Nanobody variants against an SH3b domain-containing protein

The starting design is a 121-residue nanobody that sits across strands and loops of an SH3b domain-containing protein from Streptosporangiaceae. All structures and binding outcomes here are computed predictions, not laboratory measurements.

Target sequence: MRLSSKTVGALALGGALAASLLSAPAASAAALPGCPAPRTANVDDGTGVMRGSFNLKTAPYAACGNVAKLHRGQVLYFHCWTRNRYGKHWVFARVKGTGTYGWMSLDNLTSIKNSRLTFCPGEDHRRG

Starting nanobody: EVQLVESGGGVVQPGGSLRLSCAASGFTVFYQAMSWVRQAPGKGPEWVSYIIVVMGIIRYADSVKGRFTISRDNSKNTLYLQMNSLRPEDTALYYCAKPINVDPGSPFELSSQGTLVTVSS

Modelled complex:
Amino acid sequence: MRLSSKTVGALALGGALAASLLSAPAASAAALPGCPAPRTANVDDGTGVMRGSFNLKTAPYAACGNVAKLHRGQVLYFHCWTRNRYGKHWVFARVKGTGTYGWMSLDNLTSIKNSRLTFCPGEDHRRG
Amino acid sequence: EVQLVESGGGVVQPGGSLRLSCAASGFTVFYQAMSWVRQAPGKGPEWVSYIIVVMGIIRYADSVKGRFTISRDNSKNTLYLQMNSLRPEDTALYYCAKPINVDPGSPFELSSQGTLVTVSS
């Protein structure tokens, strides 16, 4: 079962006034100035394959900018992983056969090999 | 339209300096490995330098280490090559390129047309 965390998206929230203390508004990328990303390093030797057509991103969030459109069957060489503020796993990677780097969601990958989900530098400090 | 347009070549005396520029359009240099390459008259292409800004990686050919510096300006999406202490053997057509991988000598997806650098007295 995918980590749908079903409700991740439930984002629960509507933003009732008092509940706003409980809801993180699913603050879109608009609440994240500049689309933050951790520093990167080549510390994960894994690979994965695009399961469909999705954009390689400038940061580990779907709402952030696009680096390149990738297509089913393209191979990524992983560098390091992060969990974004929504709890989703994203990998910083290079596209095989190119010199192009960027972020891709685990949800868009298949055929993952040799990855230990090694996190990007500084991720050890995450408390959650 | 994806393009690379270079400038800054010319004639200079030995020991002199030049700065080459390479402006990219249609893609963002920050997320892309980029190279400088040169080709001297009668010779094959020689890789000079590359940069992968998002990874913090810069590399130089041994023949230019300490004399040449690759850099870029994010706001102008432009790559630079500062060439100091120039020698006659640096005479070549210089061009920038978008390589298909990150190994020295990688083939290119795209390259600029080139700017001639002549080092002679």

Numbering runs sequentially along each chain, without an antibody scheme, and residues belong to the nanobody unless marked as the target's. I52, V54, M55 and V102 gather around target Y101. V54 and M55 also meet target F92, while V102 reaches target R94. Y31, A33 and I100 form backbone hydrogen bonds with target Y101, G99 and T98, respectively, and Q32 hydrogen-bonds to target T100.

Each variant is made from and compared with the baseline, the best design so far.

What happens when I52W puts a tryptophan beside target Y101?

Prediction: I52W is predicted to bind much worse. Isoleucine rests against the target's tyrosine ring, whereas the variant has no reliable placement. The double ring may be too bulky here.

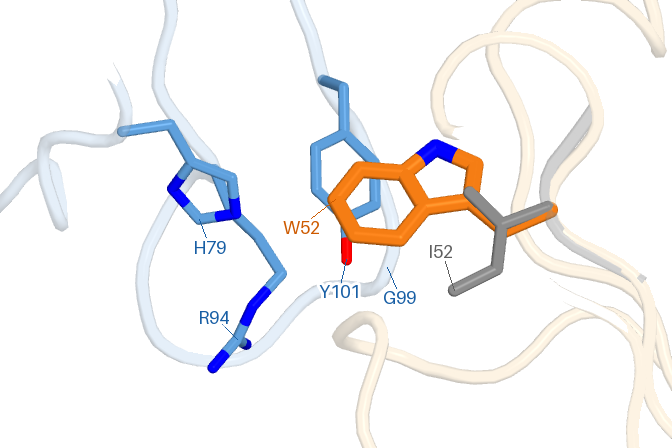
I52W is shown with target H79, R94, G99 and Y101, with the old side chain gray, the new one orange and target residues blue. These views use one predicted model apiece and draw its polar contacts as dashes; a bond that most other predictions lack is treated as absent in the text.

How does a small polar side chain, M55S, fare?

Prediction: Binding is predicted to be far worse with M55S. Methionine spans target A41, H79, F92 and Y101, and with serine no convincing complex forms. Serine is probably too short and polar to cover this largely aromatic patch.

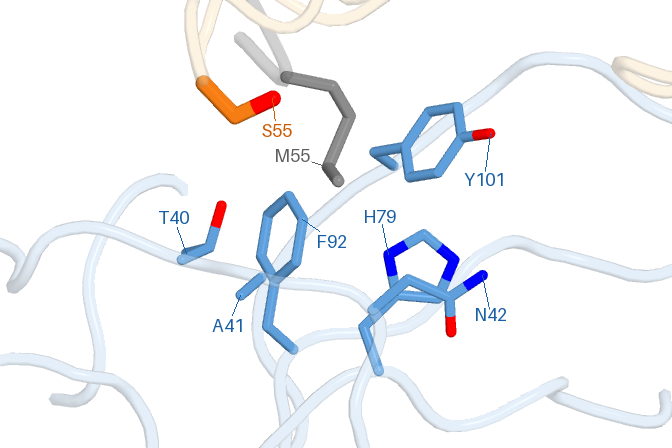
M55S is shown with target A41, H79, F92 and Y101.

What about a ring at that position, M55H?

Prediction: M55H is also predicted to bind much worse, and its position on the target is uncertain. Taken with serine, this suggests that the patch suits a flexible, nonpolar chain.

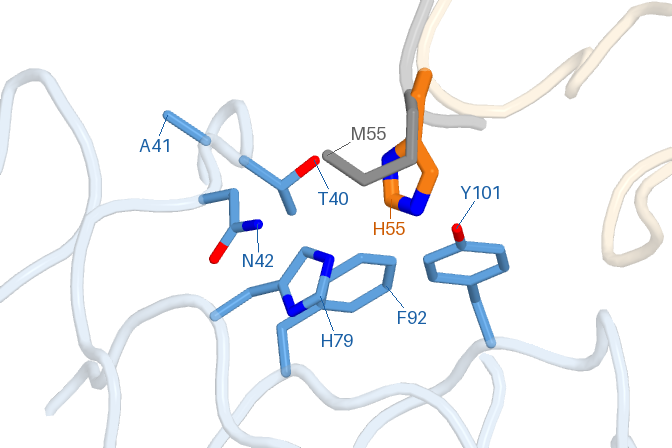
M55H appears beside target A41, H79, F92 and Y101.

What does P99M+I100K do in the third binding loop?

Prediction: P99M+I100K is predicted to bind better and becomes the baseline. Proline only grazes target T98 and G99, while M99 makes a backbone hydrogen bond to target G99. K100 keeps the backbone bond to target T98, and the nanobody shifts. Replacing proline frees a backbone NH and relaxes the loop, which may help, but neither change is tested alone.

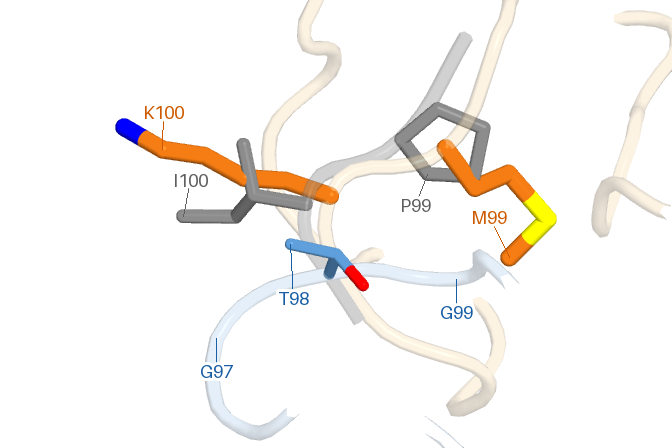
P99M+I100K is shown with target G97, T98 and G99.

What follows from removing the next side chain with N101G?

Prediction: The N101G variant is predicted to bind better, so the change is carried forward. Asparagine hydrogen-bonds to target R94, whereas glycine merely brushes target T98 and G99. These contacts do not explain the gain, though glycine may let the loop bend more comfortably.

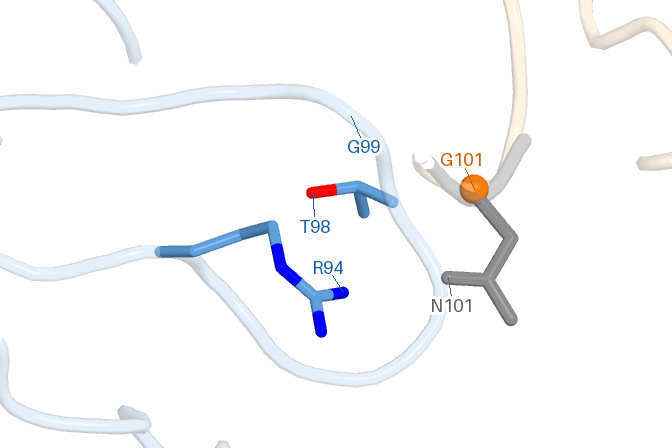
N101G is drawn with target R94, T98 and G99.

How does Q32S affect the first binding loop?

Prediction: With Q32S, the nanobody is predicted to bind far worse. Glutamine hydrogen-bonds to target T100, and the variant cannot be placed with confidence. Serine can form hydrogen bonds too, but may lack the reach.

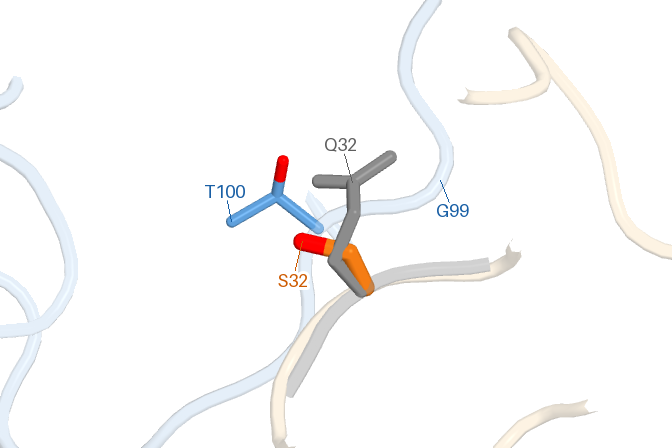
Q32S is shown with target G99 and T100.

What does one extra carbon, V54L, do?

Prediction: V54L is predicted to bind much worse. Valine nestles against target F92 and Y101 and has a backbone hydrogen bond to target T40. Leucine leaves the docking uncertain despite similar chemistry, suggesting that space is tight.

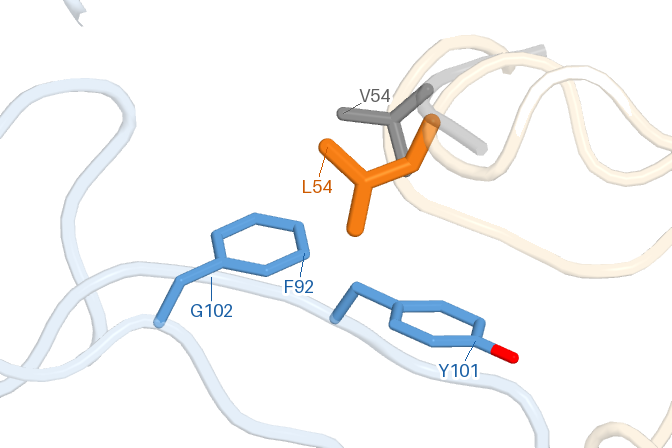
V54L appears with target F92, Y101 and G102.

And if Q32N shortens glutamine but keeps its amide?

Prediction: Q32N is predicted to bind about as well as the baseline, which keeps Q32. Asparagine retains the hydrogen bond to target T100 and also rests against that residue. Either amide seems able to do a job that serine cannot.

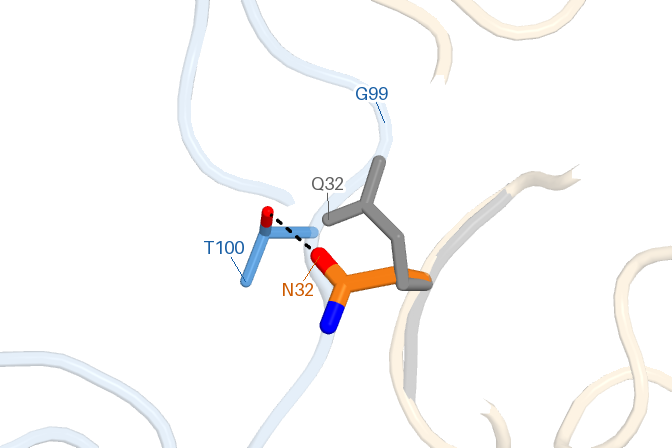
Q32N is drawn with target G99 and T100.

How does the pair I52M+G101D compare?

Prediction: Far worse binding is predicted for I52M+G101D. In the baseline, I52 touches target Y101 and G101 skims target T98 and G99, but the variant has no dependable arrangement. Losing isoleucine's branched shape, losing glycine's flexibility or adding a charge could each be responsible.

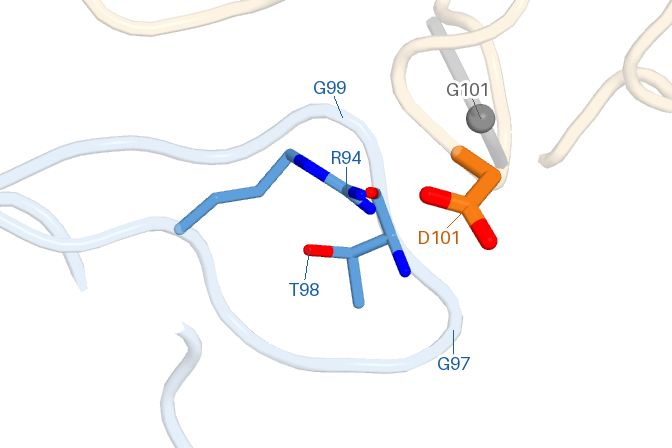
G101D is shown with target R94, G97, T98 and G99.

What comes of lengthening a side chain with V102M?

Prediction: V102M is predicted to bind worse and is dropped. Methionine keeps valine's contact with target R94 but loses the one with target Y101, while Q32 gains a contact with target G99. A compact residue may fit this spot more readily.

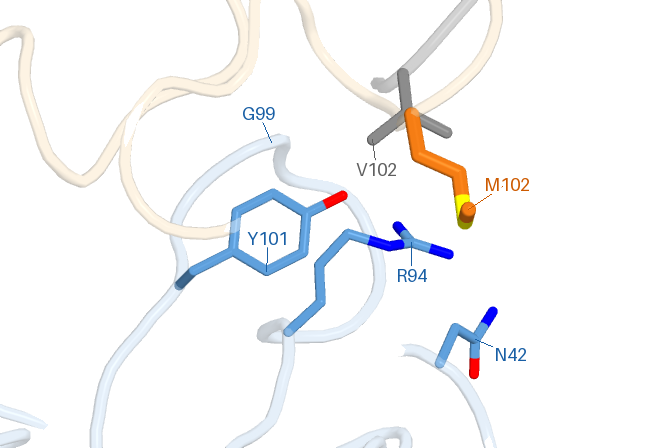
V102M appears with target N42, R94, G99 and Y101.

What is the effect of Y31H+I52W?

Prediction: Y31H+I52W is predicted to bind much worse, with no trustworthy placement. In the baseline, Y31 lies against target T58, V67 and Y101 and hydrogen-bonds to the backbones of target T58 and Y101. I52 also touches target Y101. Since I52W alone gives a large predicted loss, the effect of histidine remains unknown.

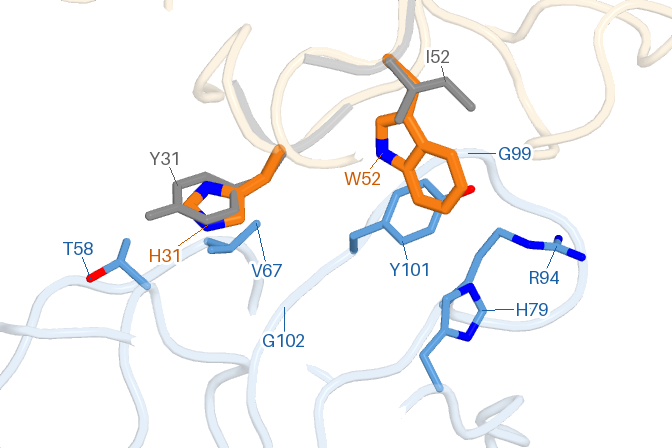
Y31H+I52W is shown with target T58, V67, H79, R94 and Y101.

What does T28L do at the edge of the interface?

Prediction: T28L is predicted to bind better and joins the baseline. Threonine has no consistent contact, while leucine lightly touches target T58 and N66. The longer nonpolar chain may extend the interface, although such faint contacts are only a partial explanation.

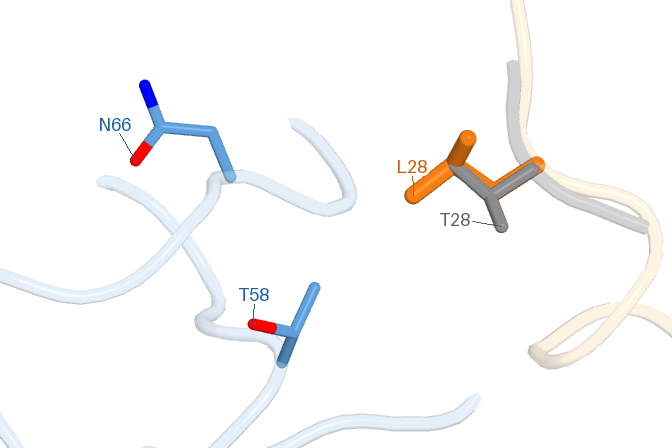
T28L is drawn with target T58 and N66.

How does an aromatic ring, V54F, fare?

Prediction: Binding is predicted to be far worse with V54F. Valine's fit against target F92 and Y101 gives way to an unresolved complex. As with leucine, crowding is a likely cause.

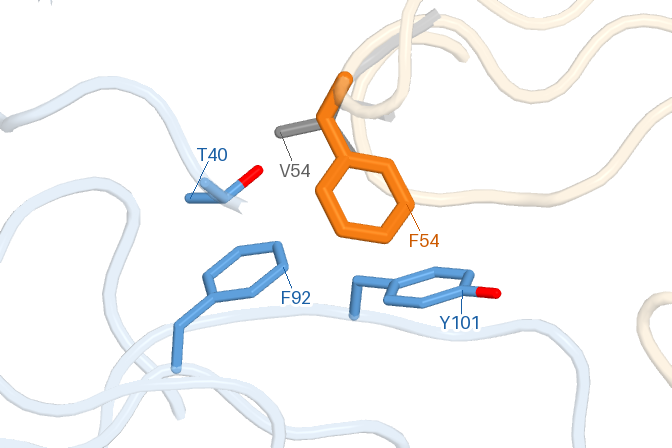
V54F appears with target T40, F92 and Y101.

What happens when F30G removes a ring?

Prediction: F30G leaves predicted binding essentially unchanged, and F30 stays. Neither residue holds a steady contact with the target, which may explain the tolerance. L28 gains a contact with target V67, without evident benefit.

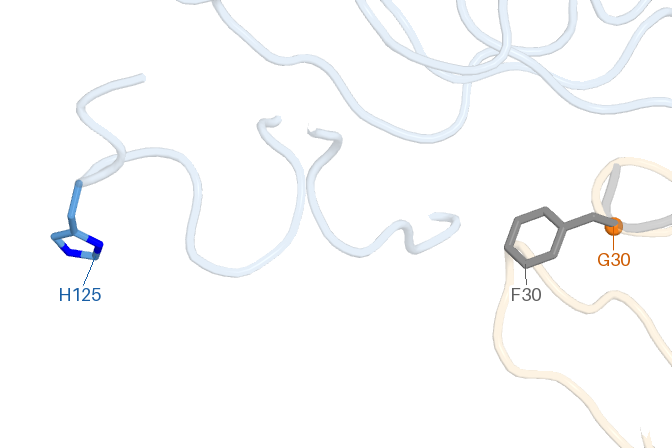
F30G is shown with target H125.

What about changing two neighbors with Y31R+Q32T?

Prediction: Y31R+Q32T is predicted to bind much worse. The baseline pair engages target T58, V67, G99, T100 and Y101, whereas the variant finds no convincing position. Loss of the ring, the amide or both may be the cause.

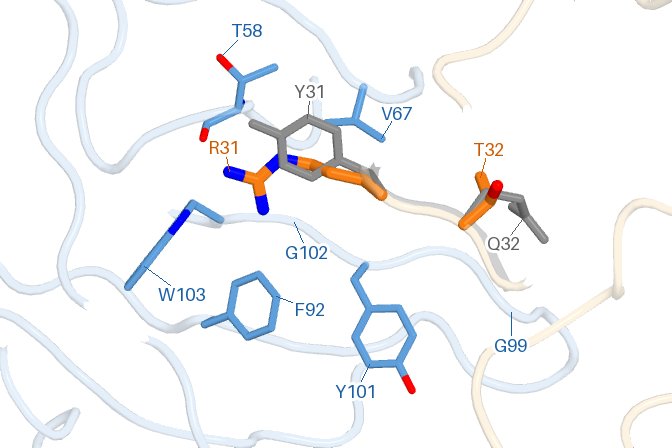
Y31R+Q32T is drawn with target T58, V67, G99 and Y101.

How does the third loop respond to V102P?

Prediction: With V102P, the nanobody is predicted to bind better, and the change is kept. Proline holds the contact with target R94 but not target Y101, and Q32 gains a hydrogen bond to the backbone of target G99. Methionine loses the same contact with the opposite outcome, so the benefit may come from proline's compactness and its restraint of the loop.

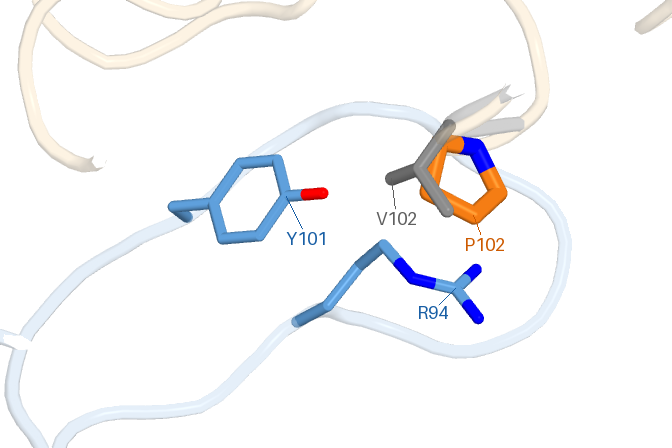
V102P appears with target R94 and Y101.

What results from Q32L+K100Q?

Prediction: Q32L+K100Q is predicted to bind far worse. Leucine touches target T100 but lacks glutamine's hydrogen bonds to target G99 and T100, and the nanobody shifts. Q100 preserves the backbone bond to target T98. The lost bonds point toward Q32L, though no variant isolates it.

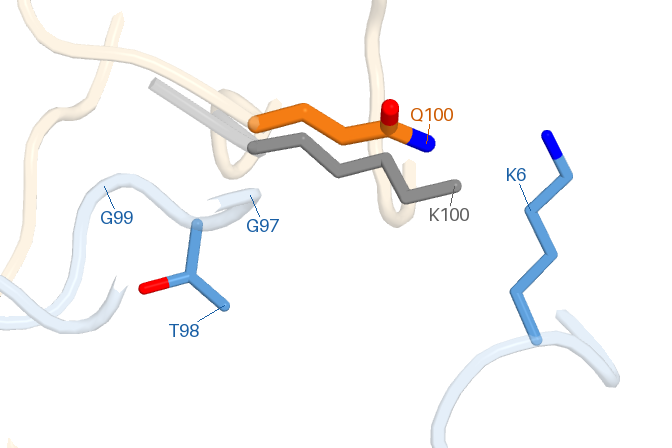
K100Q is shown with target K6, G97, T98 and G99.

The best design overall carries T28L+P99M+I100K+N101G+V102P. It is predicted to bind far better than the start, and its interface is modelled with confidence.

Final nanobody: EVQLVESGGGVVQPGGSLRLSCAASGFLVFYQAMSWVRQAPGKGPEWVSYIIVVMGIIRYADSVKGRFTISRDNSKNTLYLQMNSLRPEDTALYYCAKMKGPDPGSPFELSSQGTLVTVSS

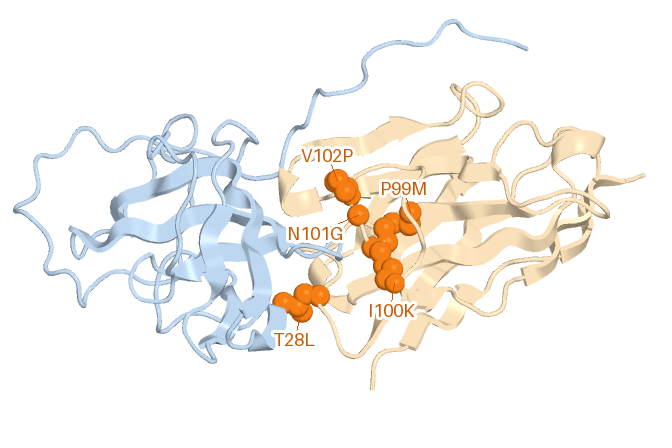
The final complex shows the target in pale blue and the nanobody in pale orange, with side chains that differ from the start as orange spheres.

Against this target, the predictions favor a binder that follows the backbone from target T98 to Y101 and closely covers the neighboring aromatic patch. Binder positions 31, 33, 99 and 100 supply the backbone hydrogen bonds. Position 32 favors an amide, glutamine or asparagine, that reaches target T100. Tyrosine at 31 offers both broad contact and hydrogen bonding, although it is never changed alone.

Around target F92 and Y101, the favored side chains are nonpolar and closely sized: isoleucine at 52, small valine at 54 and flexible methionine at 55. The third loop does best with M99 and K100 together, glycine at 101 and proline at 102 against target R94. At the rim, leucine is favored at 28, and the ring at 30 appears dispensable.

The predictions argue against tryptophan at 52, larger residues at 54, polar replacements at 55, a long chain at 102 and loss of the amide at 32.